# Designing a nanobody against a Chloroflexota DUF402 domain-containing protein

Target sequence: MITVVKQNPLGEAKVQYQGEIVERTSHKVIIQAYWSRTTKNLGYTSFEPGDRFIEYYYSNRWFNIFDIASTDGERKGWYCNIAEPAVIFDNRIEQVDLLLDVWVTPKGETLILDEDE

Starting nanobody, numbered sequentially: QVQLQESGGGLVQAGGSLRLSCAASERTIGKYAIGWFRQAPGREREFLAQISRSGRRAYYAESVKDRTTISRDNAKNTVYLEMNNLNADDTGIYFCAARDPGWSPIWSDWAYWGQGTQVTVSS

Structure prediction before any mutation:
């Protein structure tokens, strides 16, 4: 088990959850987690309790990637967060989100989120 | 803390249209992505539509996308929801909400909510 701590650019750390480590190398950790909150509707997709998240974190890349599927295995899409490189500890990952995200549908369509800053 | 206020509710005839407005305290609507929701008696709150801060991107619930438009005029401190071809199932309290701008959408909550405005569709 590994704890993920998400921070915003102001240093606030209100988002925290646990996942299972799938793979760890010197600069990358892949974890498996599940959506444990109530249903979250983003308009272009929704996350339901139990949706499976395969999350890719890099200590040398300015993004992360979530591969998201429903409980029955059907892929919902990919969520890419622009973020500072992850700080990876033995049992914790910390990462500052930079508030620019991309959604990719199963058909390969891309949506840039909140680009209108 | 931003305060949101809905207006434009009331009694509407079946087949008619509604146009709701959402305004923010201190004329700050432009700082927020805004969503519209509704709640019918005895039901959970239902997402209808959301719009990005600039208004360049809008997303709609599938059940209403064919007859719903969300738009914004930040200079007038207002986000609008228009819905056409109303029926009795559209009766409920309509809320606007603002997302916390300090977090990405996947992590942000609808943090600030208006008090709601009643829409009643008569036959």
């Amino acid at each position: 088990m590994i704890t993920v701590v998400k921070q915003n650019p102001l240093g606030e750390a209100k988002v925290q959850y646990q996942g299972e480590i799938v793979e760890r190398t010197s600069h990358k950790v892949i974890i498996q987690a599940y959506w444990s909150r109530t249903t979250k509707n983003l308009g272009y997709t929704s996350f339901e309790p139990g949706d499976r998240f395969i999350e890719y974190y890099y200590s040398n890349r300015w993004f992360n990637i979530f591969d998201i599927a429903s409980t029955d295995g059907e892929r919902k899409g990919w969520y890419c967060n622009i973020a500072e490189p992850a700080v990876i500890f033995d049992n914790r990952i910390e990462q500052v989100d930079l508030l620019l995200d991309v959604w990719v549908t199963p058909k390969g369509e891309t949506l840039i989120l909140d680009e209108d800053e | 803390q931003v305060q949101l206020q809905e207006s434009g509710g009331g009694l509407v005839q079946a087949g008619g249209s509604l146009r709701l407005s959402c305004a923010a305290s201190e004329r700050t609507i432009g700082k927020y992505a805004i969503g519209w929701f509704r709640q019918a008696p005895g039901r959970e709150r239902e997402f209808l539509a959301q719009i990005s801060r600039s208004g360049r991107r809008a997303y709609y619930a599938e059940s209403v996308k064919d007859r719903t438009t969300i738009s914004r005029d930040n200079a007038k401190n207002t986000v609008y929801l228009e819905m056409n071809n109303l029926n009795a199932d559209d009766t409920g309290i309509y809320f606007c909400a603002a997302r916390d701008p300090g977090w990405s959408p996947i992590w942000s909550d609808w943090a600030y909510w208006g008090q709601g405005t009643q829409v009643t569709v008569s036959s």

All structures and effects on binding here are computed, not measured, and reflect how a structure prediction model judges the interface.

## Ser52 to Ile, Arg57 to Lys

In the binder's CDR2, Ser52 has no stable contact and Arg57 hydrogen-bonds to the backbone of target Ile112. What do isoleucine and lysine change?

The pair is predicted to be neutral, so the starting design stays. Lys57 keeps the bond and Ile52 only grazes target Asp114 and Glu115, which may explain the similar result.

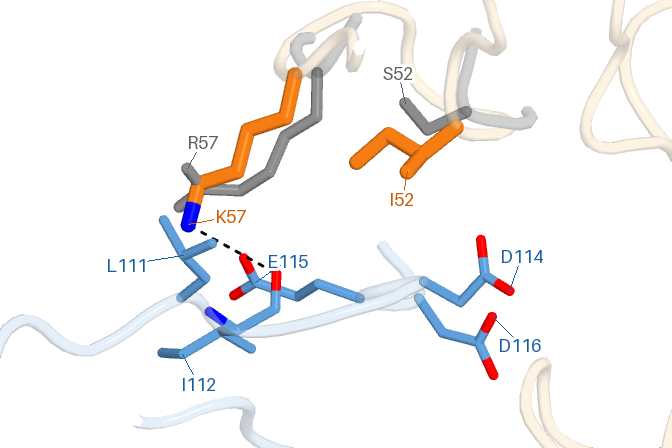
Arg57 to Lys and Ser52 to Ile near target Ile112, Asp114 and Glu115, with old side chains gray, new ones orange and target residues blue. Dashes in these pictures mark polar contacts in a single prediction; the discussion ignores those that don't recur across predictions.

## Ser52 to Arg, Gly102 to Arg, Ser108 to Asp, Trp110 to Ile

The backbones of binder Gly102 and Ser108 bond to target Asn8 and Lys40, respectively, and Trp110 brushes target Asn41. How do three new charges and a smaller hydrophobic residue fare?

Computed binding goes down sharply, and the variant is dropped. It has no reliable placement on the target, so contacts cannot identify the cause.

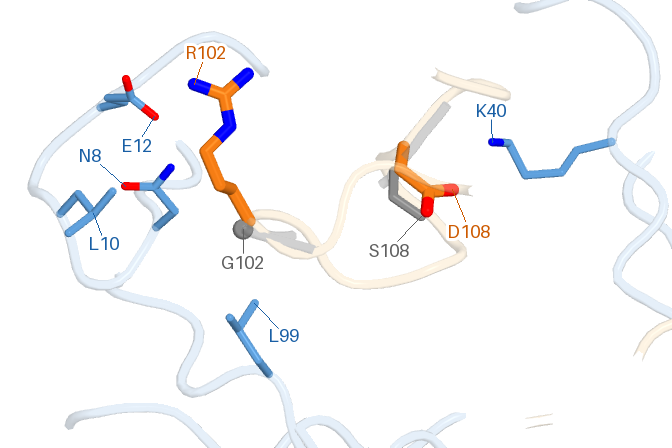
Gly102 to Arg and Ser108 to Asp, with target Asn8, Glu12 and Lys40.

## Ser52 to Asp, Arg53 to Gly, Pro105 to Asn

Binder Arg53 forms a salt bridge with target Glu117, and Pro105 bonds through its backbone to target Lys40. What if both go and position 52 turns acidic?

The variant scores far below the start, with no dependable pose. A more negative CDR2 may be repelled by the target's acidic Asp114 to Glu117 stretch, and losing proline may loosen CDR3.

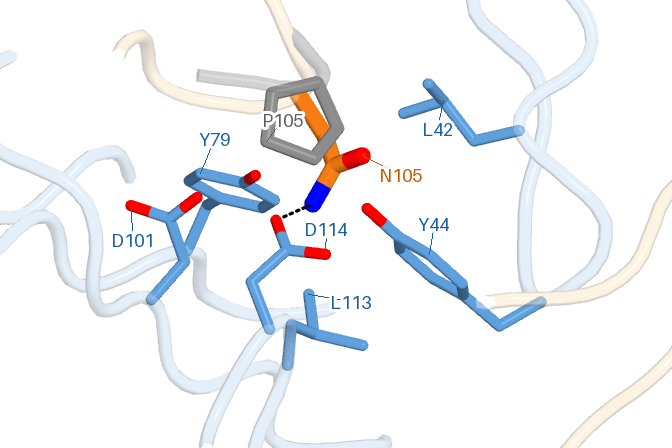
Pro105 to Asn, with target Tyr44, Asp101 and Leu113.

## Ile29 to Leu, Ser104 to His

Binder Ile29 makes no lasting contact, whereas Ser104 hydrogen-bonds to target Asp97 and Asp101. Can leucine and histidine take their places?

The predicted effect is strongly negative. The binding geometry is uncertain, but a histidine ring plausibly crowds a site that suits a small hydroxyl.

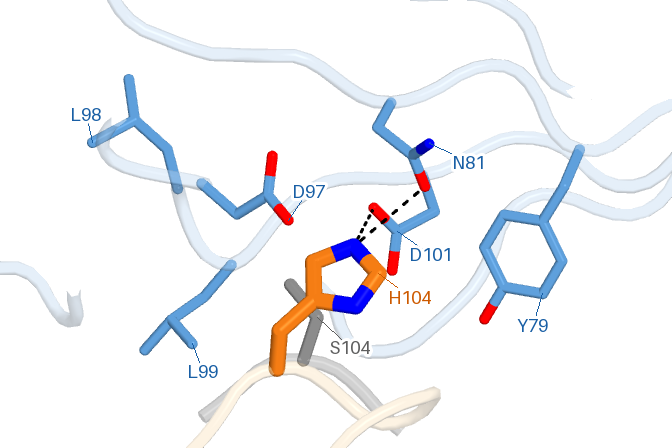
Ser104 to His, with target Tyr79, Asp97 and Asp101.

## Arg53 to Leu, Tyr59 to Trp

Binder Arg53 pairs with target Glu117, and Tyr59 lies against target Gly43, Tyr44 and Leu111. What comes of a more hydrophobic CDR2?

It is predicted to bind much more weakly. No trustworthy pose emerges, and the lost charge, the larger ring or both could be responsible.

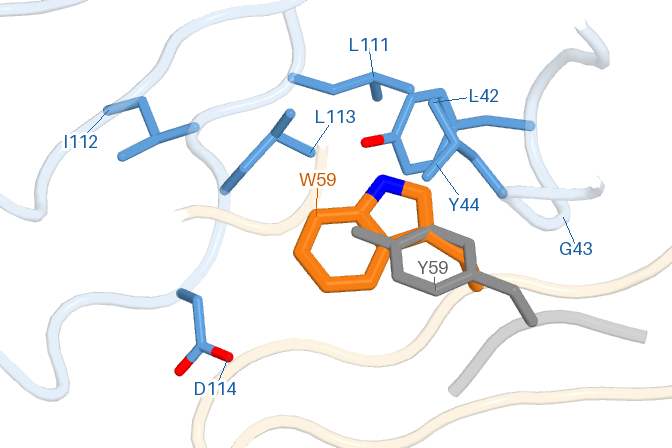
Tyr59 to Trp, with target Gly43, Tyr44 and Leu111.

## Ser54 to Asp, Pro105 to Phe, Ile106 to Leu

Binder Ser54 skims target Asp116, Pro105 bonds to target Lys40, and Ile106 nestles among target Phe47, Phe66 and Tyr79. What follows from replacing all three?

The step is predicted to be deleterious and leaves the pose unsettled. Asp54 may meet like charges, while the CDR3 replacements may fit the aromatic patch less well.

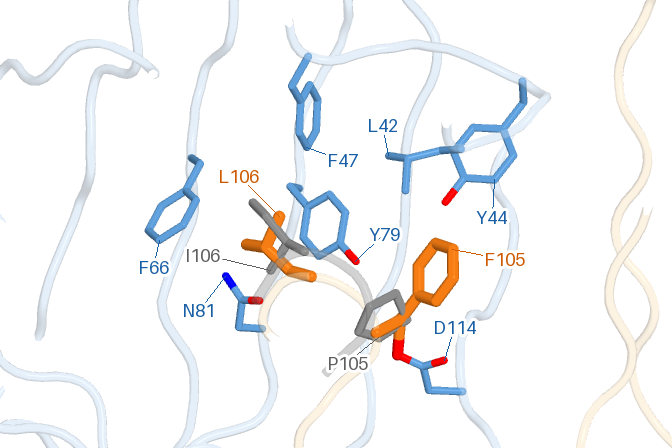
Ile106 to Leu and Pro105 to Phe, with target Phe47, Phe66 and Tyr79.

## Arg57 to Asn, Ser104 to Asn, Pro105 to Met, Trp107 to Phe

Binder Trp107 rests on target Lys6, Val15, Tyr17 and Phe66. The other three supply hydrogen bonds to target Ile112, Asp97, Asp101 and Lys40. How does the interface respond?

Computed binding goes down, leaving the start as the best design so far. Without a reliable pose, one can only suspect that three closely spaced replacements disturb the fit of CDR3.

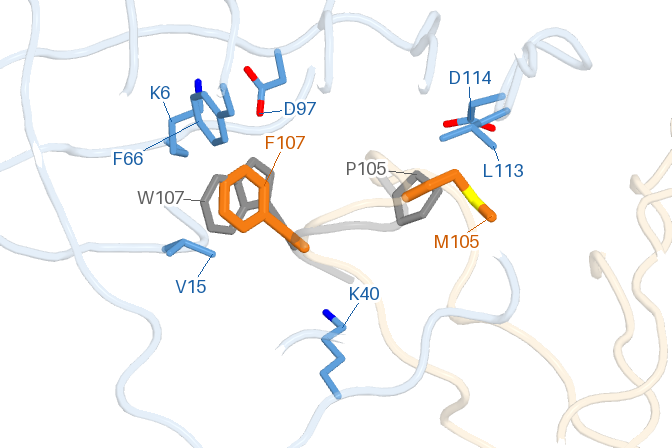
Trp107 to Phe and Pro105 to Met, with target Val15, Lys40 and Phe66.

## Ser52 to Ile, Arg57 to Asn, Pro101 to Val, Gly102 to Asn

Binder Ser52 lacks a partner, Arg57 bonds to target Ile112, Pro101 just reaches target Leu99, and the Gly102 backbone bonds to target Asn8. What happens when all four change?

This variant is predicted to bind much more tightly and becomes the best design so far. Val101 meets target Glu115, and Asn102 keeps the backbone bond while adding contact with target Leu10. Binder Arg99 gains a salt bridge to target Glu115, although Ile52 touches only lightly and Asn57 holds no stable contact. Exchanging proline and glycine may reshape CDR3 favorably, but no replacement can be credited alone.

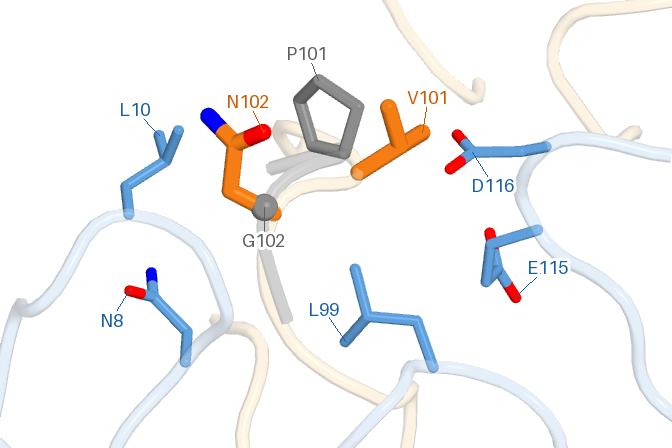
Gly102 to Asn and Pro101 to Val, with target Asn8, Leu10 and Glu115.

## Arg99 to Tyr, Asn102 to Tyr

Binder Arg99 now pairs with target Glu115, and Asn102 contacts target Asn8 and Leu10. What do two tyrosines do here?

Together they are predicted to be strongly deleterious. The pose is uncertain, though tyrosine cannot preserve the salt bridge and two rings may be hard to accommodate.

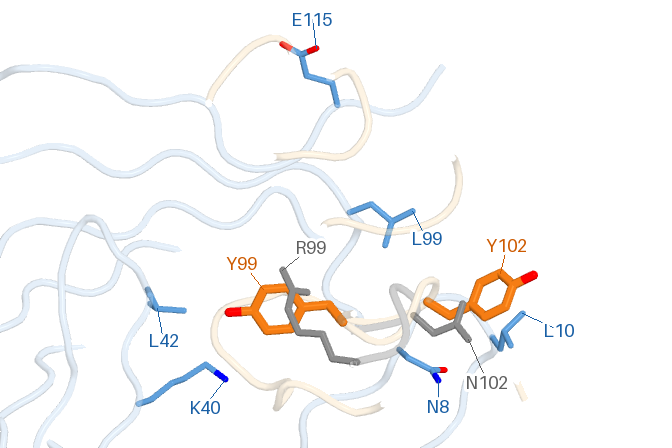
Asn102 to Tyr and Arg99 to Tyr, with target Asn8, Leu10 and Glu115.

## Arg56 to His, Tyr59 to Trp, Trp103 to Tyr, Ser104 to Thr

Binder Arg56 grazes target Glu117, and Tyr59 touches target Tyr44, Leu111 and Leu113. Trp103 covers target Lys6 to Asn8 and Glu12 to Val15, while Ser104 bonds to the two target aspartates. Are related side chains interchangeable here?

The variant scores far below the best design so far and cannot be placed reliably. Closely fitted positions may be sensitive to shape even when the chemistry is similar.

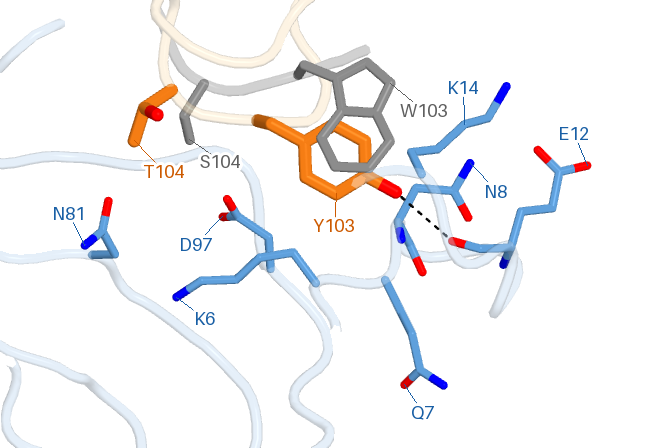
Trp103 to Tyr and Ser104 to Thr, with target Asn8, Lys14 and Asp97.

## Asn102 to Val, Ile106 to Leu, Trp107 to Phe

Binder Asn102 sits by target Asn8 and Leu10, while Ile106 and Trp107 share the hydrophobic surface around target Phe66. How do three nonpolar replacements fare?

Computed binding falls steeply, and no clear pose remains. Leucine branches differently and phenylalanine is smaller than tryptophan, so hydrophobicity alone may not satisfy this surface.

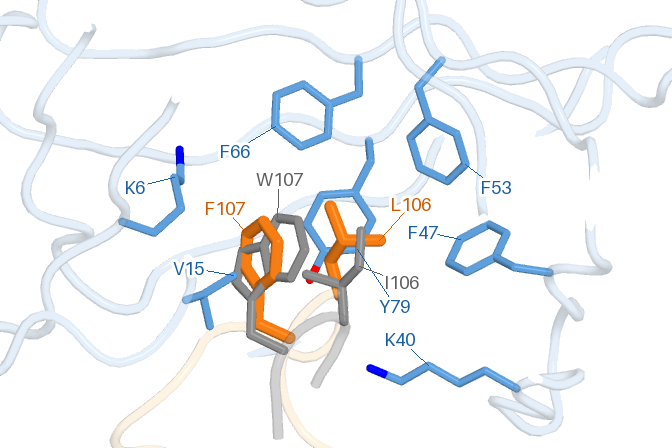
Trp107 to Phe and Ile106 to Leu, with target Val15, Phe47, Phe66 and Tyr79.

## Arg56 to Lys, Asn102 to Gly, Trp103 to Tyr, Trp107 to Phe

Binder Arg56 brushes target Glu117, Asn102 engages target Asn8 and Leu10, and both tryptophans count target Lys6 and Val15 among their partners. What if all four shrink?

The predicted effect is negative. Lys56 has no stable partner, and Gly102 loses the backbone bond. Tyr103 bonds to the backbone of target Lys14 but covers less of that region, and Phe107 no longer reaches target Tyr17. The reduced packing probably outweighs the new hydrogen bonds.

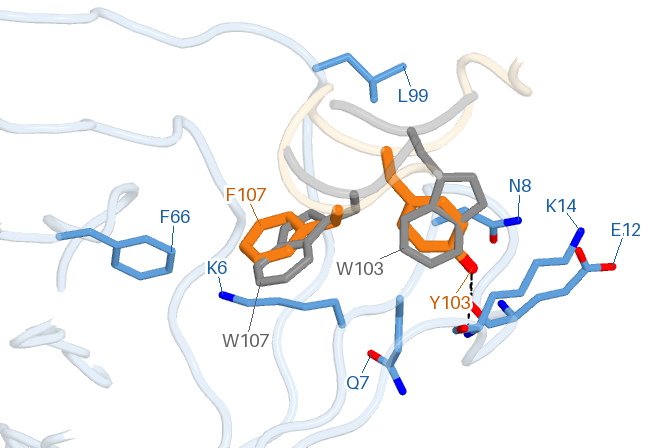
Trp103 to Tyr and Trp107 to Phe, with target Lys6, Lys14 and Phe66.

## Asn102 to Gly, Trp103 to Tyr, Ser104 to Asn, Ile106 to Met

Binder Asn102 and Trp103 hold the target loop around Asn8, Ser104 bonds to target Asp97 and Asp101, and Ile106 contacts target Trp35, Phe47, Phe66 and Tyr79. How does this reworked CDR3 compare?

It is predicted to bind far more weakly. Asn104 bonds to target Tyr79 and Asn81 in place of the aspartates, and Gly102 and Tyr103 engage less of the loop. Met106 stays in the aromatic patch, trading target Trp35 for Phe53. The lost aspartate bonds and thinner packing are likely costs.

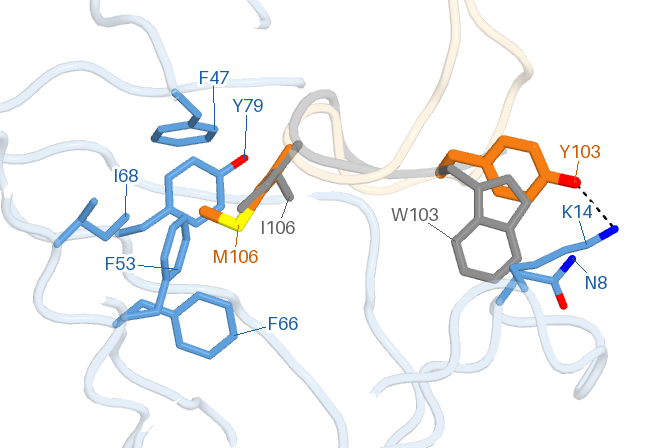
Ile106 to Met and Trp103 to Tyr, with target Lys14, Phe53, Phe66 and Tyr79.

## Tyr59 to Asp, Trp103 to Leu

Binder Tyr59 leans on target Tyr44, Leu111 and Leu113, and Trp103 spans the target loop around Asn8 and Lys14. What is the effect of removing both rings?

The step is predicted to be highly deleterious, with the pose unresolved. Aspartate would put charge against a nonpolar patch, and leucine probably cannot match tryptophan's broad face.

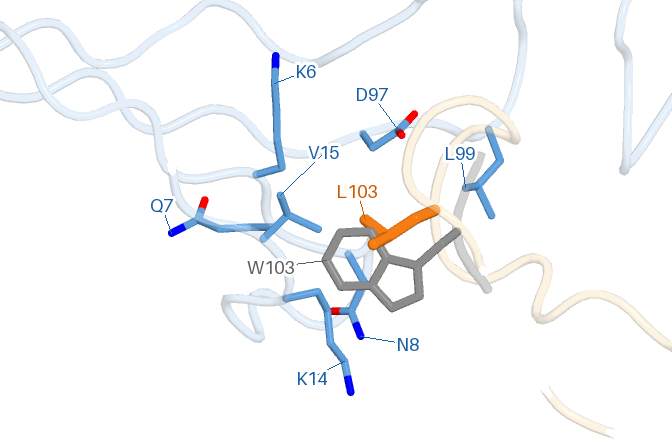
Trp103 to Leu, with target Lys6, Asn8, Lys14 and Val15.

## Ala33 to Pro, Ser108 to Ala, Ala111 to Asp

Binder Ala33 lightly touches target Glu115, the Ser108 backbone bonds to target Lys40, and Ala111 has no regular contact. Do these replacements matter?

Computed binding goes up, and all three are carried forward. Ala108 keeps the backbone bond, which needs no hydroxyl, while Pro33 and Asp111 make no stable contact. Elsewhere, binder Ile52 settles against target Glu115 and Ile106 reaches target Phe53, but other packing is lost. The contacts do not clearly explain the gain, which may come from loop shape.

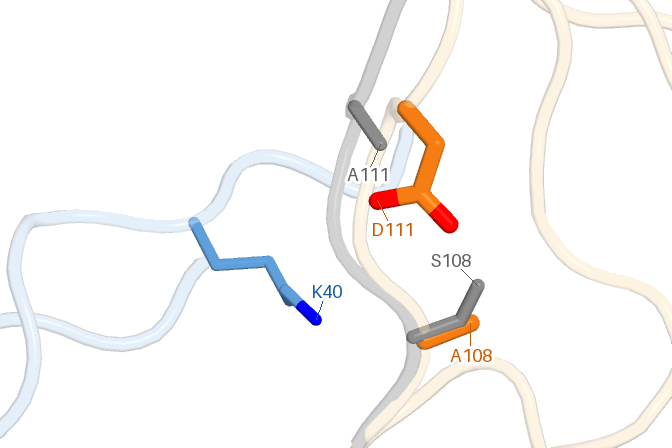
Ser108 to Ala and Ala111 to Asp, with target Lys40.

## Ile52 to Asn, Arg99 to Asn, Ile106 to Trp, Asp109 to Gln

Binder Ile52 touches target Glu115, Arg99 currently has no stable partner, Ile106 occupies the aromatic patch, and Asp109 pairs with target Arg37. What do three amides and a tryptophan bring?

The result scores far below the best design so far and lacks a credible pose. Tryptophan may overfill the patch, and glutamine gives up a salt bridge.

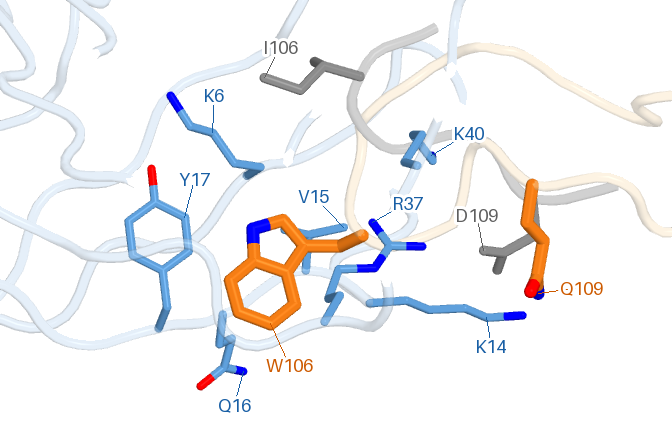
Ile106 to Trp and Asp109 to Gln, overlaid on the earlier design's pose, with target Tyr17, Arg37 and Lys40.

## Tyr59 to Phe, Asn102 to Arg

Binder Tyr59 contacts target Gly43, Tyr44 and Leu113, and Asn102 contacts target Asn8 and Leu10. What results from removing a hydroxyl and adding a positive charge?

The pair is predicted to be beneficial and is kept. Phe59 adds target Leu111 to its partners, and Arg102 retains the old contacts while forming a salt bridge to target Glu12. Binder Arg53 also pairs with target Asp114. Better nonpolar packing and charge matching may both contribute. Arg102 was also in the poorly scoring second step, so a losing combination need not rule out each member.

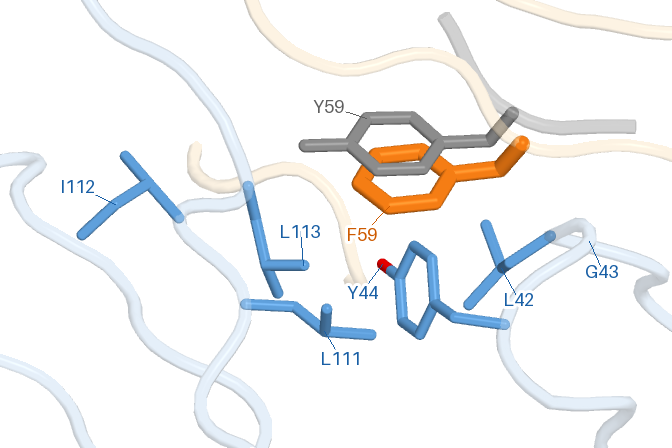
Tyr59 to Phe, with target Gly43, Tyr44, Leu111 and Leu113.

## Ser104 to Asn, Asp111 to Tyr

Binder Ser104 now hydrogen-bonds to target Tyr79, Asp97 and Asp101, while Asp111 has no lasting contact. How do larger side chains fare?

The predicted effect is large and negative. Asn104 keeps target Tyr79 and Asp97 but loses Asp101, and binder Arg102 loses its backbone bond to target Asn8. Tyr111 also lacks a partner, making position 104 the likelier cause, though an indirect effect from 111 remains possible.

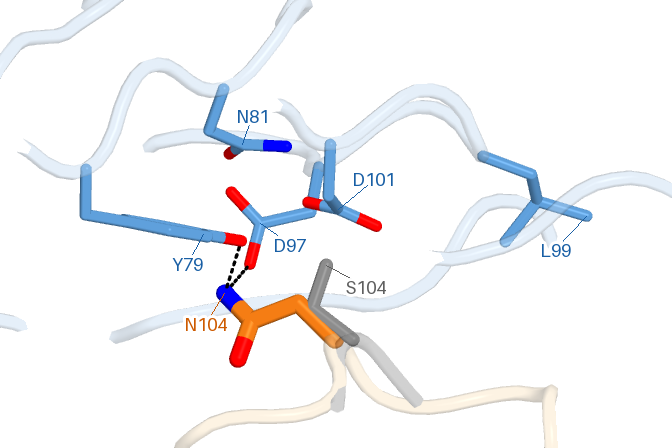
Ser104 to Asn, with target Tyr79, Asp97 and Asp101.

## The final design and what the target wants

The best design overall carries Ala33 to Pro, Ser52 to Ile, Arg57 to Asn, Tyr59 to Phe, Pro101 to Val, Gly102 to Arg, Ser108 to Ala and Ala111 to Asp. It is predicted to bind far more tightly than the start, with a confidently modelled interface.

Final sequence: QVQLQESGGGLVQAGGSLRLSCAASERTIGKYPIGWFRQAPGREREFLAQIIRSGRNAFYAESVKDRTTISRDNAKNTVYLEMNNLNADDTGIYFCAARDVRWSPIWADWDYWGQGTQVTVSS

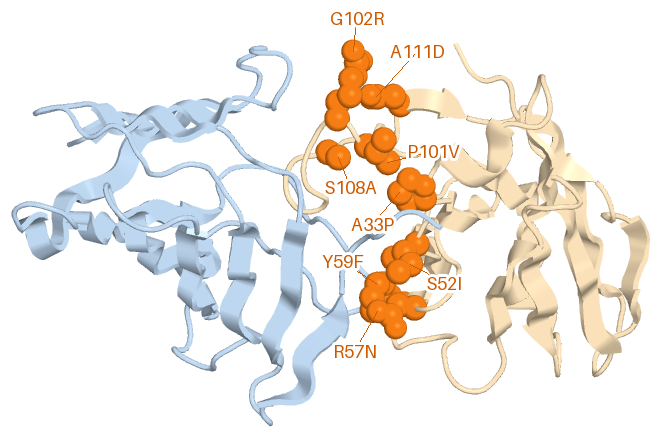
The whole final complex, with the target pale blue, the binder pale orange and side chains that differ from the start as orange spheres.

The predictions favor preserving binder positions 103 to 107, the core of the interface. That means a broad tryptophan at 103 against the target loop around Asn8, a small serine at 104 between target Asp97 and Asp101, and proline at 105. Ile106 and Trp107 cover the aromatic surface around target Phe66, while the CDR3 backbone bonds to target Lys40. Every variant altering this core scores lower, although each carries several replacements, so individual preferences are inferred.

Around the core, the predictions favor valine at binder position 101, arginine at 102 near target Glu12, and phenylalanine at 59 against target Tyr44, Leu111 and Leu113. They also favor a basic CDR2, whose Arg53 and Arg56 pair with target Asp114 and Glu115 in the final model. They weigh against enlarging Ser104, shrinking either core tryptophan, reshaping Ile106, placing tryptophan or aspartate at 59, and adding negative charge opposite the target's acidic stretch.